Side-chain swaps in a nanobody modelled against a DUF6881 protein

The target is a DUF6881 domain-containing protein from Actinomycetes, and the sequence used may be one domain of it: MRYLRVEWHHDFPEEPVKLYSEIDDEGYELRKVQVFRDERLERADAETETAATGLSEVPIGPVEEIDAQEEFSASTITRAEFEHIWSRAAGPGDEPGPVTR

The site combines hydrophobic side chains from strands and a helix with glutamate-rich loops. The starting nanobody, numbered sequentially along its chain like the target, is: EVQLLESGGGLVQPGGSLRLSCAASGFTFVFSFLSWVRQAPGKGPEWVSGIIDITRSIYYADSVKGRFTISRDNSKNTLYLQMNSLRAEDTAVYYCAKLDPNDIETLKGYRGQGTLVTVSS

A model of the two together, with the target as the first chain:
């Protein structure tokens, strides 16, 4: 089990700017939190997703490969850090915005 | 080393369809902004469509919405562009690209050699 924080450097108005992932030993996401440009939080797990936030359908690669990409900054975080942001995402930032697919 | 290889271009009549393919290797798809970019003769590059796997987001330029569909096959590391209802203005070399979404005009990143699509009567 590993936990990642990925900062995504982009100018899209509707895409998240930070992603937090709980990842199993085979590389699949079990839980995810996305932080959007307006600081709104959305989360997903195997049972629950939103229009803008859902689990990756492919394995997440090594953190080093993500961090090597210019548009991303990635690091390993602790479970405690992940649980903190997961708890915050259950609350007031979970309302649907004017987001289109 | 990033490698992108496009195929599927050709000559087609207006109203026709083509499907472009891009075989990709040397990078992790899930954290990439993969796109189709086209360049018509005598014009600058135009971003056409892009996909972001980690957020499962798909984007289209206004000029192709409703006519083109981007997709991918995760098992084959392949990106597709289904082009329907083609018009003469769609004539261009089409490139598969791993782009920086903040600087699409310069085509910064990696792209293939391109595949020519000609839409003519």
């Amino acid at each position: 089990m590993r936990y990642l924080r990925v900062e995504w450097h982009h100018d899209f108005p509707e895409e998240p700017v930070k992603l937090y992932s709980e990842i199993d030993d085979e590389g699949y996401e079990l839980r995810k939190v996305q932080v959007f440009r307006d600081e709104r939080l959305e989360r997903a797990d195997a049972e629950t997703e939103t229009a803008a936030t859902g689990l990756s359908e492919v394995p997440i690669g090594p953190v080093e490969e993500i961090d090597a990409q210019e548009e991303f900054s990635a690091s390993t975080i602790t479970r405690a850090e992940f649980e903190h942001i997961w708890s915050r995402a259950a609350g007031p930032g979970d309302e649907p915005g004017p987001v289109t697919r | 080393e990033v490698q992108l290889l496009e195929s599927g271009g050709g000559l087609v009549q207006p109203g026709g369809s083509l499907r472009l393919s891009c075989a990709a290797s040397g990078f992790t798809f899930v954290f990439s902004f993969l796109s189709w970019v086209r360049q018509a003769p005598g014009k600058g590059p135009e971003w056409v469509s892009g996909i972001i796997d980690i957020t499962r987001s798909i984007y289209y330029a206004d000029s192709v919405k409703g006519r083109f569909t981007i997709s991918r096959d995760n098992s084959k590391n392949t990106l597709y562009l289904q082009m329907n209802s083609l018009r003469a203005e769609d004539t261009a070399v089409y490139y598969c690209a791993k782009l920086d979404p903040n600087d699409i005009e310069t085509l910064k990143g990696y792209r293939g050699q391109g595949t020519l699509v000609t839409v003519s009567s």

Every structure and outcome here is a computed prediction, with nothing measured at the bench. At the start, binder F31 in CDR1 lies against target V6, I60, I66 and F72. CDR2 meets target W8, E15, E49 and E57, while CDR3 sits by target F12 and E70. Each mutant is built on the baseline, the best nanobody so far, and compared with it.

F31M leaves the modelled interface about level. Methionine keeps the ring's contacts with target V6 and F72 but loses I60 and I66, so a flexible hydrophobic chain seems an adequate substitute. The baseline keeps F31.

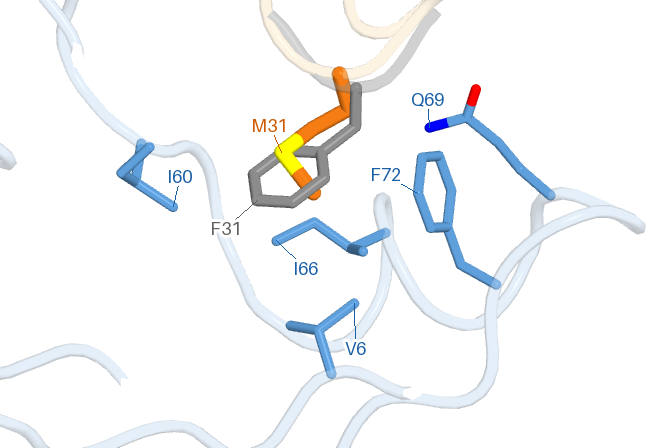
F31M by target V6, I60, I66 and F72, with the old side chain gray, the new one orange and target residues blue. The close-ups each come from a single predicted structure, whose polar contacts are dashed; some don't hold up in repeat predictions, and the text doesn't count them.

V30L, also in CDR1, has a neutral predicted effect. The longer leucine keeps target V58 and reaches I60, but the added contact brings no clear benefit and the swap is dropped.

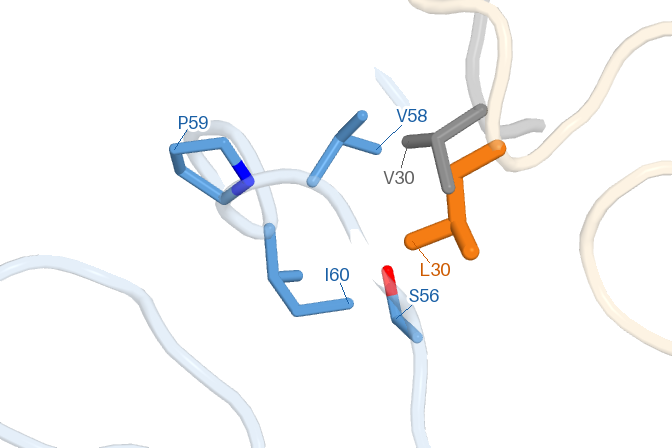
V30L by target V58 and I60.

With D100R in CDR3, the modelled interface improves. Aspartate puts a negative charge near target E70, whereas arginine forms a salt bridge with it and rests against E71. Turning repulsion into attraction is the likely benefit in this background. R100 joins the baseline.

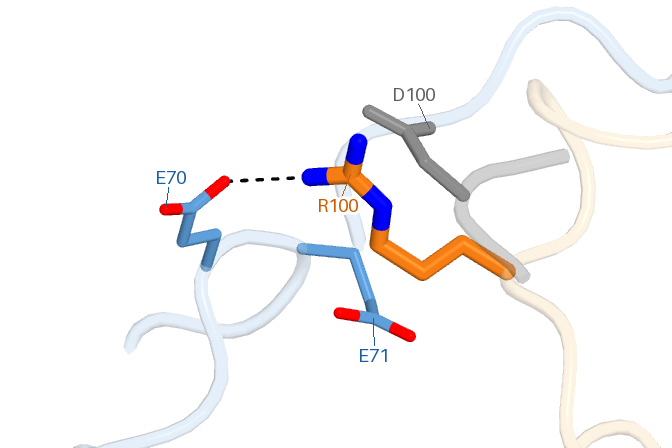
D100R beside target E70 and E71.

The predicted effect of P101L is strongly positive. Proline touches target W8 and F12; leucine keeps both, adds H10 and E15, and makes a backbone hydrogen bond to E71. Binder N102 also engages target H10 and D11, though binder I52 leaves F12. Fuller packing and a backbone freed from proline's ring plausibly both help. L101 is carried forward.

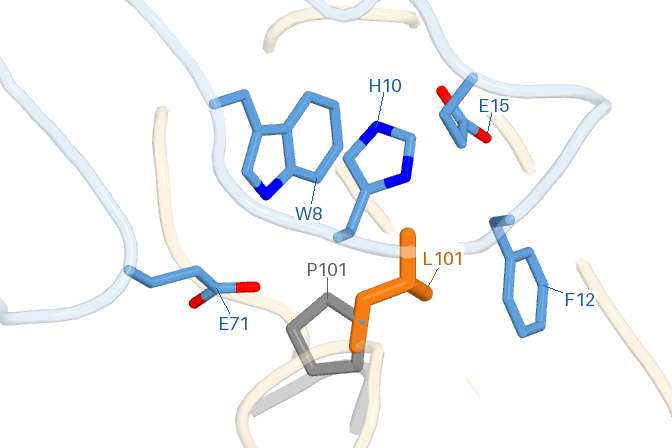
P101L among target W8, H10, F12, E15 and E71.

When R100D and L101I are combined, the modelled interface deteriorates. The salt bridge to target E70 gives way to a like charge near E71. Isoleucine, branched closer to the backbone, retains target W8, H10 and F12 but loses E15 and the bond to E71, and binder N102 releases target D11. Neither swap is isolated here, and neither is kept.

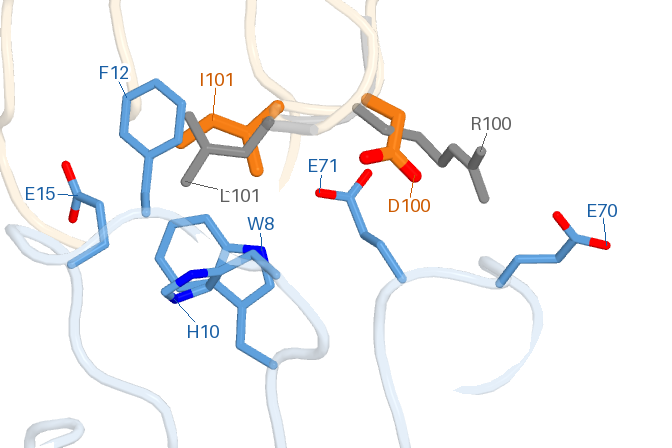
R100D and L101I with target W8, H10, F12, E70 and E71.

V30M has a negative predicted effect. Valine touches target V58 and I60 in this baseline; methionine leaves V58 and extends across I60, G61 and I66. Binder F31 loses target I60, which suggests that the long chain competes with its neighbour. V30 stays.

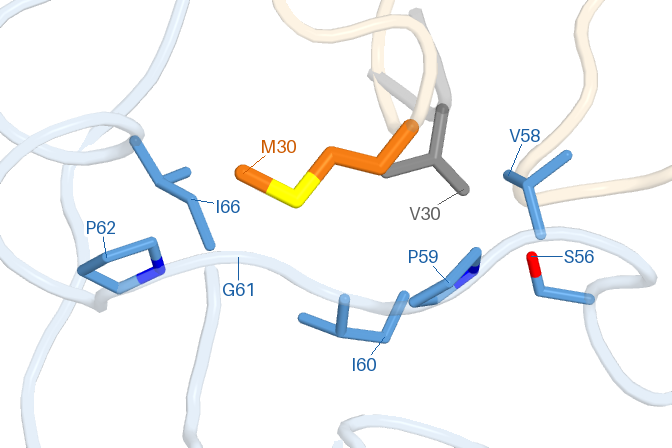
V30M near target V58, I60, G61 and I66.

Pairing V30A with I54V improves the modelled interface. Alanine touches only target I60, giving up V58. In CDR2, valine preserves the backbone hydrogen bond to target K32 and picks up L19. Binder F31 also reaches L19, and binder T28 gains target G61 and a backbone bond to E65. Smaller side chains may let the loops settle closer, although the credit cannot be divided. Both swaps enter the baseline.

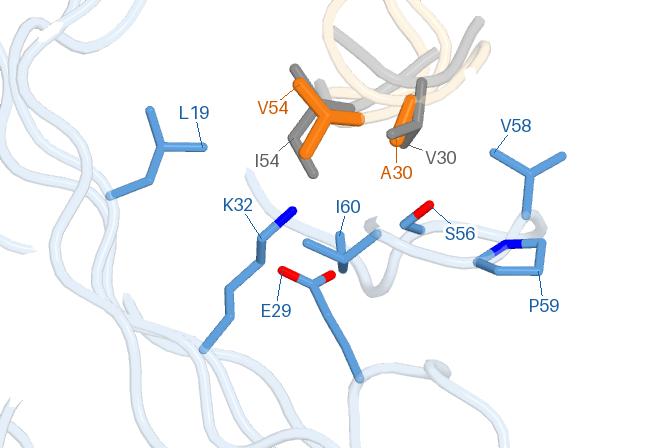
V30A and I54V with target L19, K32, V58 and I60.

For T55H with R56N, the predicted effect is strongly negative. Histidine preserves threonine's hydrogen bond to target E15 and contact with P16, and adds Q34. Asparagine bonds to the backbone of target L55 but cannot replace arginine's salt bridges to E49 and E57. Losing the positive charge in this acidic patch is a likely cause, though histidine may contribute. The baseline stands.

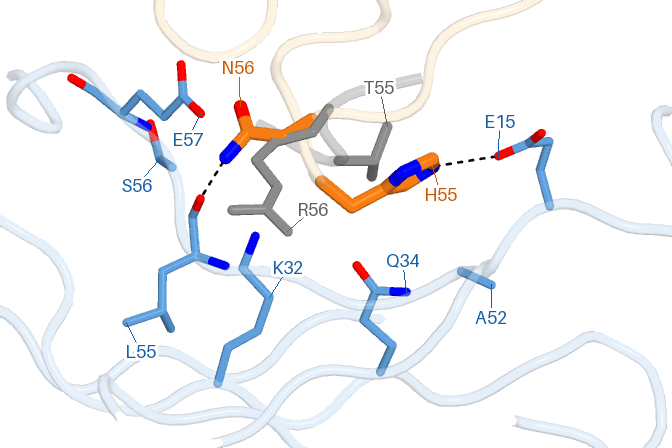
T55H and R56N near target E15, Q34, L55 and E57.

S57R makes little predicted difference and is not retained. Serine's hydrogen bond to target E15 becomes a salt bridge, and arginine also bonds to the backbone of target A52. Since binder T55 and Y59 already engage E15, a charged partner may add little.

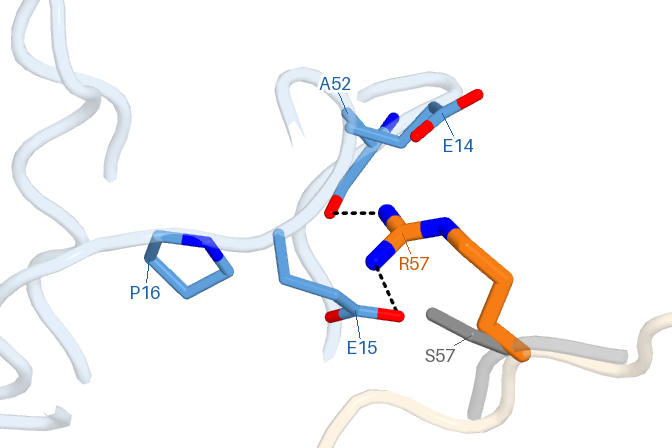
S57R beside target E15 and A52.

Under I52D and R56P together, the modelled interface deteriorates sharply. The nanobody shifts position: residue 52 leaves target W8 and E15 for V58, and proline, lacking arginine's salt bridges, only grazes target E65 and Q69. Binder T28 loses its hold too. Charging a hydrophobic contact while removing a complementary charge probably unseats CDR2, and the pair is discarded.

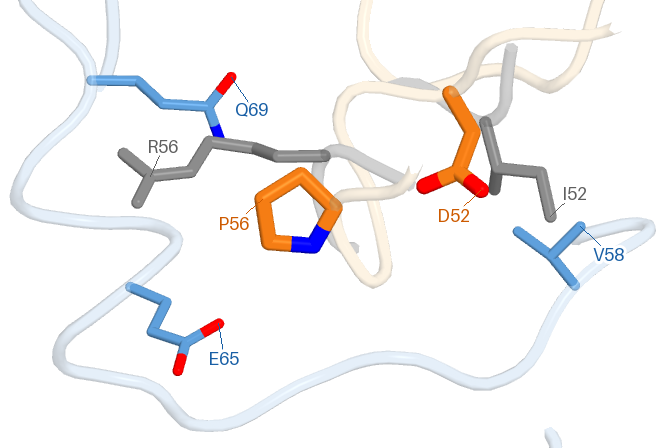
I52D and R56P by target V58, E65 and Q69, with the old binder laid onto the new pose.

T28Y plus A30V gives a negative predicted effect. Tyrosine lies along target G61, E65 and I66 and bonds to the G61 backbone, but forfeits threonine's hydrogen bonds to E65. Valine touches target V58 instead of I60, and binder F31 loses target L19. Added bulk at either position could hold CDR1 away, and the baseline keeps T28 and A30.

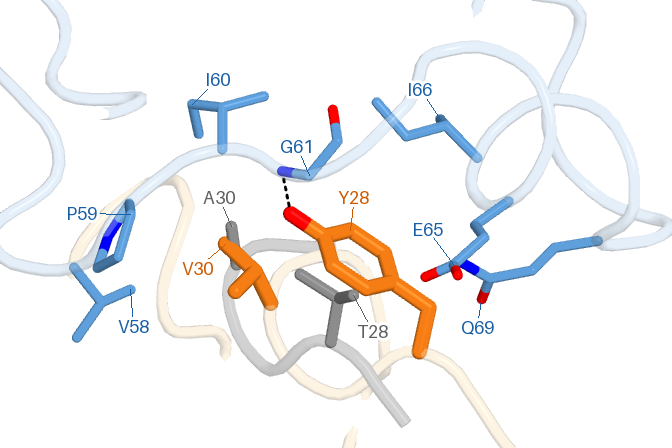
T28Y and A30V with target V58, I60, G61, E65 and I66.

The mutant carrying T55M and L101W shows a large deterioration of the modelled interface. Methionine trades the hydrogen bond to target E15 and contact with P16 for W8 and L19, while binder F31 and V54 both lose L19. Tryptophan keeps leucine's partners except target E15. Crowding and poorer engagement of E15 are possible causes, with neither swap isolated. Both are dropped.

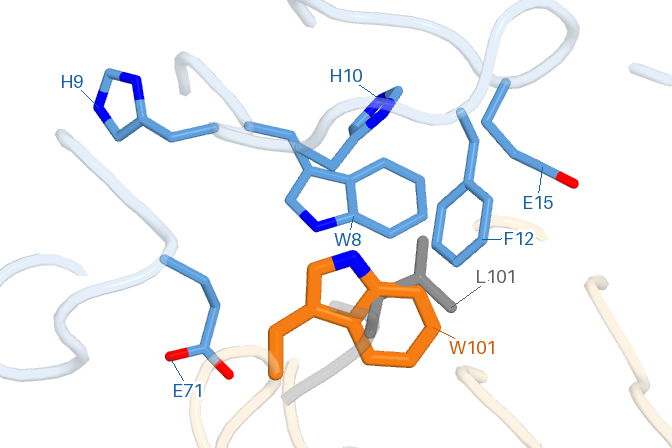
L101W among target W8, H10, F12, E15 and E71.

I52Y alone has a strongly negative predicted effect. Tyrosine stays on target W8 and exchanges the E15 contact for a hydrogen bond to E71. However, binder L101 loses target W8, and binder F31 and V54 lose target L19. The large ring appears to gain its bond at the expense of the surrounding packing, so I52 remains.

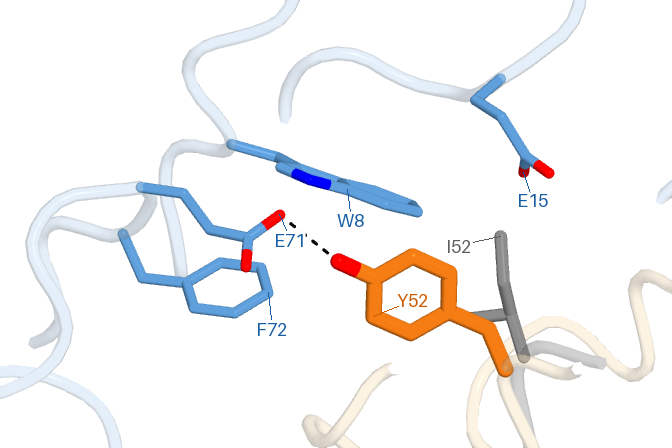
I52Y near target W8, E15, E71 and F72.

The modelled interface is essentially unchanged by L99I. Leucine only brushes target E71 and isoleucine makes no consistent contact, as expected of a peripheral position. The baseline keeps L99.

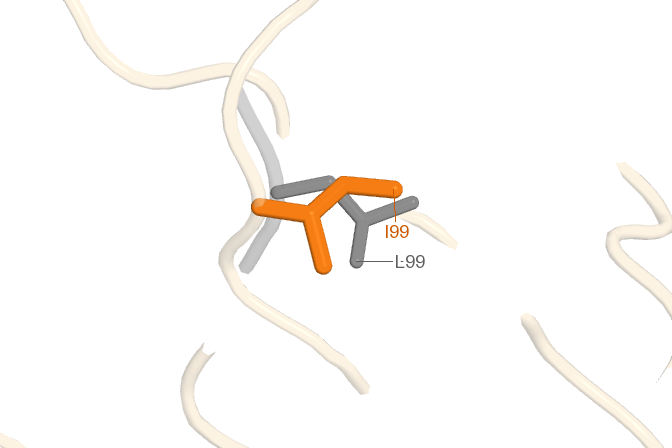
L99I, with no target residue close enough to be drawn.

R100D, now on its own, is neutral in predicted effect. The salt bridge to target E70 disappears and aspartate sits near the like charge of E71. New bonds from binder F31 to target Q69 and from binder N102 to target H9 may compensate, but the contacts do not fully explain the contrast with the earlier gain from D100R. R100 stays, although its value seems to depend on the background.

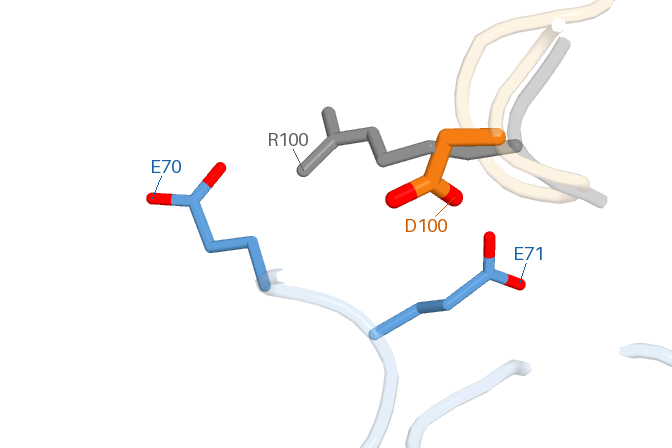
R100D beside target E70 and E71.

With I104V in CDR3, the modelled interface holds steady. Both side chains touch target F12, so isoleucine's extra carbon appears dispensable. The baseline is unchanged.

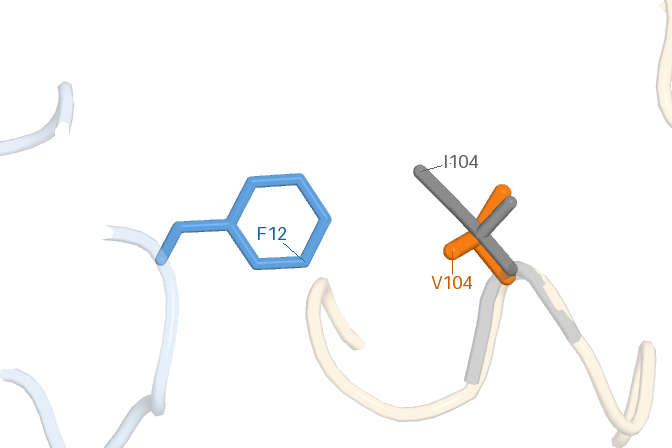
I104V beside target F12.

N102R causes the modelled interface to deteriorate. Asparagine fits against target H10 and D11 and bonds to both the side chain and backbone of D11. Arginine finds no lasting partner despite the acid nearby, which suggests that a short polar group suits this loop better than a long charged one. N102 is retained.

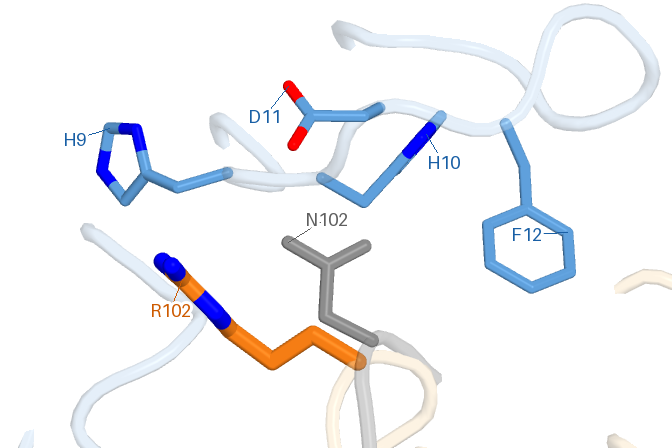
N102R by target H9, H10, D11 and F12.

For A30L, the predicted effect is strongly negative, and alanine stays. Leucine adds target V58 to the I60 contact, but binder T28 loses target G61 and its backbone bond to E65, and binder F31 loses target L19. These are contacts that arrived with V30A and I54V. Leucine may have been tolerated in the starting design because that closer fit was not yet there to disturb.

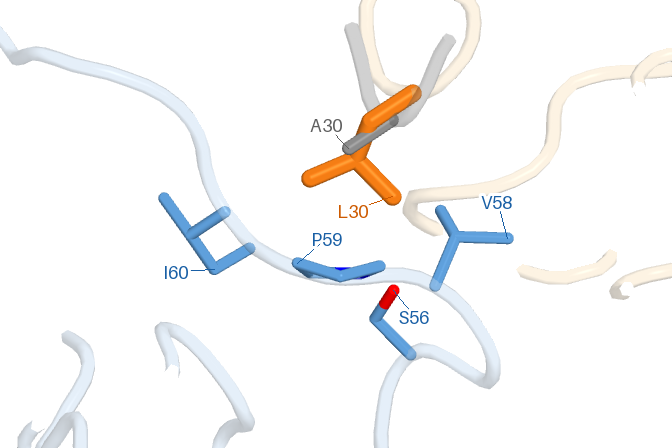
A30L by target V58 and I60.

The best design carries V30A, I54V, D100R and P101L, and its confidently modelled interface is much improved over the start: EVQLLESGGGLVQPGGSLRLSCAASGFTFAFSFLSWVRQAPGKGPEWVSGIIDVTRSIYYADSVKGRFTISRDNSKNTLYLQMNSLRAEDTAVYYCAKLRLNDIETLKGYRGQGTLVTVSS

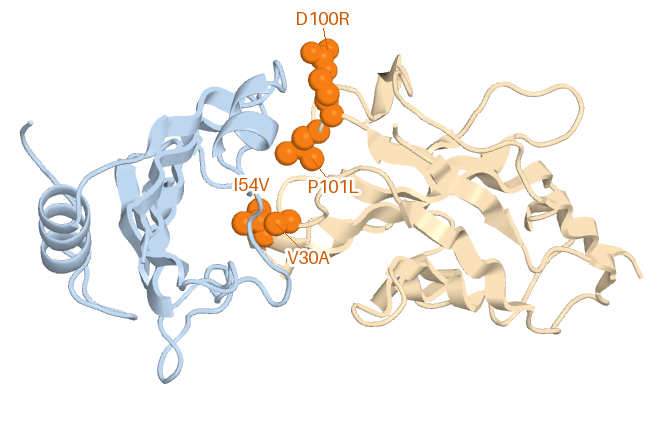
The whole complex, with the target pale blue, the binder pale orange and side chains that differ from the start as orange spheres.

The predictions favor a binder that covers the target's hydrophobic residues with side chains of measured size. Leucine at 101, spanning target W8, H10, F12 and E15, gives the largest gain from a single swap. Binder I52 shares target W8, while V54 and F31 meet target L19, although methionine serves at 31 in the starting design. A small residue at 30 appears to leave room for binder T28 to bond to target E65.

Around that core, the predictions favor polar partners for the target's acids: binder R56 for E49 and E57, binder T55, S57 and Y59 for E15, and binder N102 for D11. Arginine at 100 suits target E70 but does not matter in every background, and positions 99 and 104 accept conservative swaps. The changes to avoid are extra bulk at 30 or 52 and arginine at 102. Paired swaps also caution, less directly, against removing the charge at 56 or enlarging 28, 55 or 101 beyond the best design's residues. On this site, a side chain that gains contacts of its own often costs its neighbours theirs.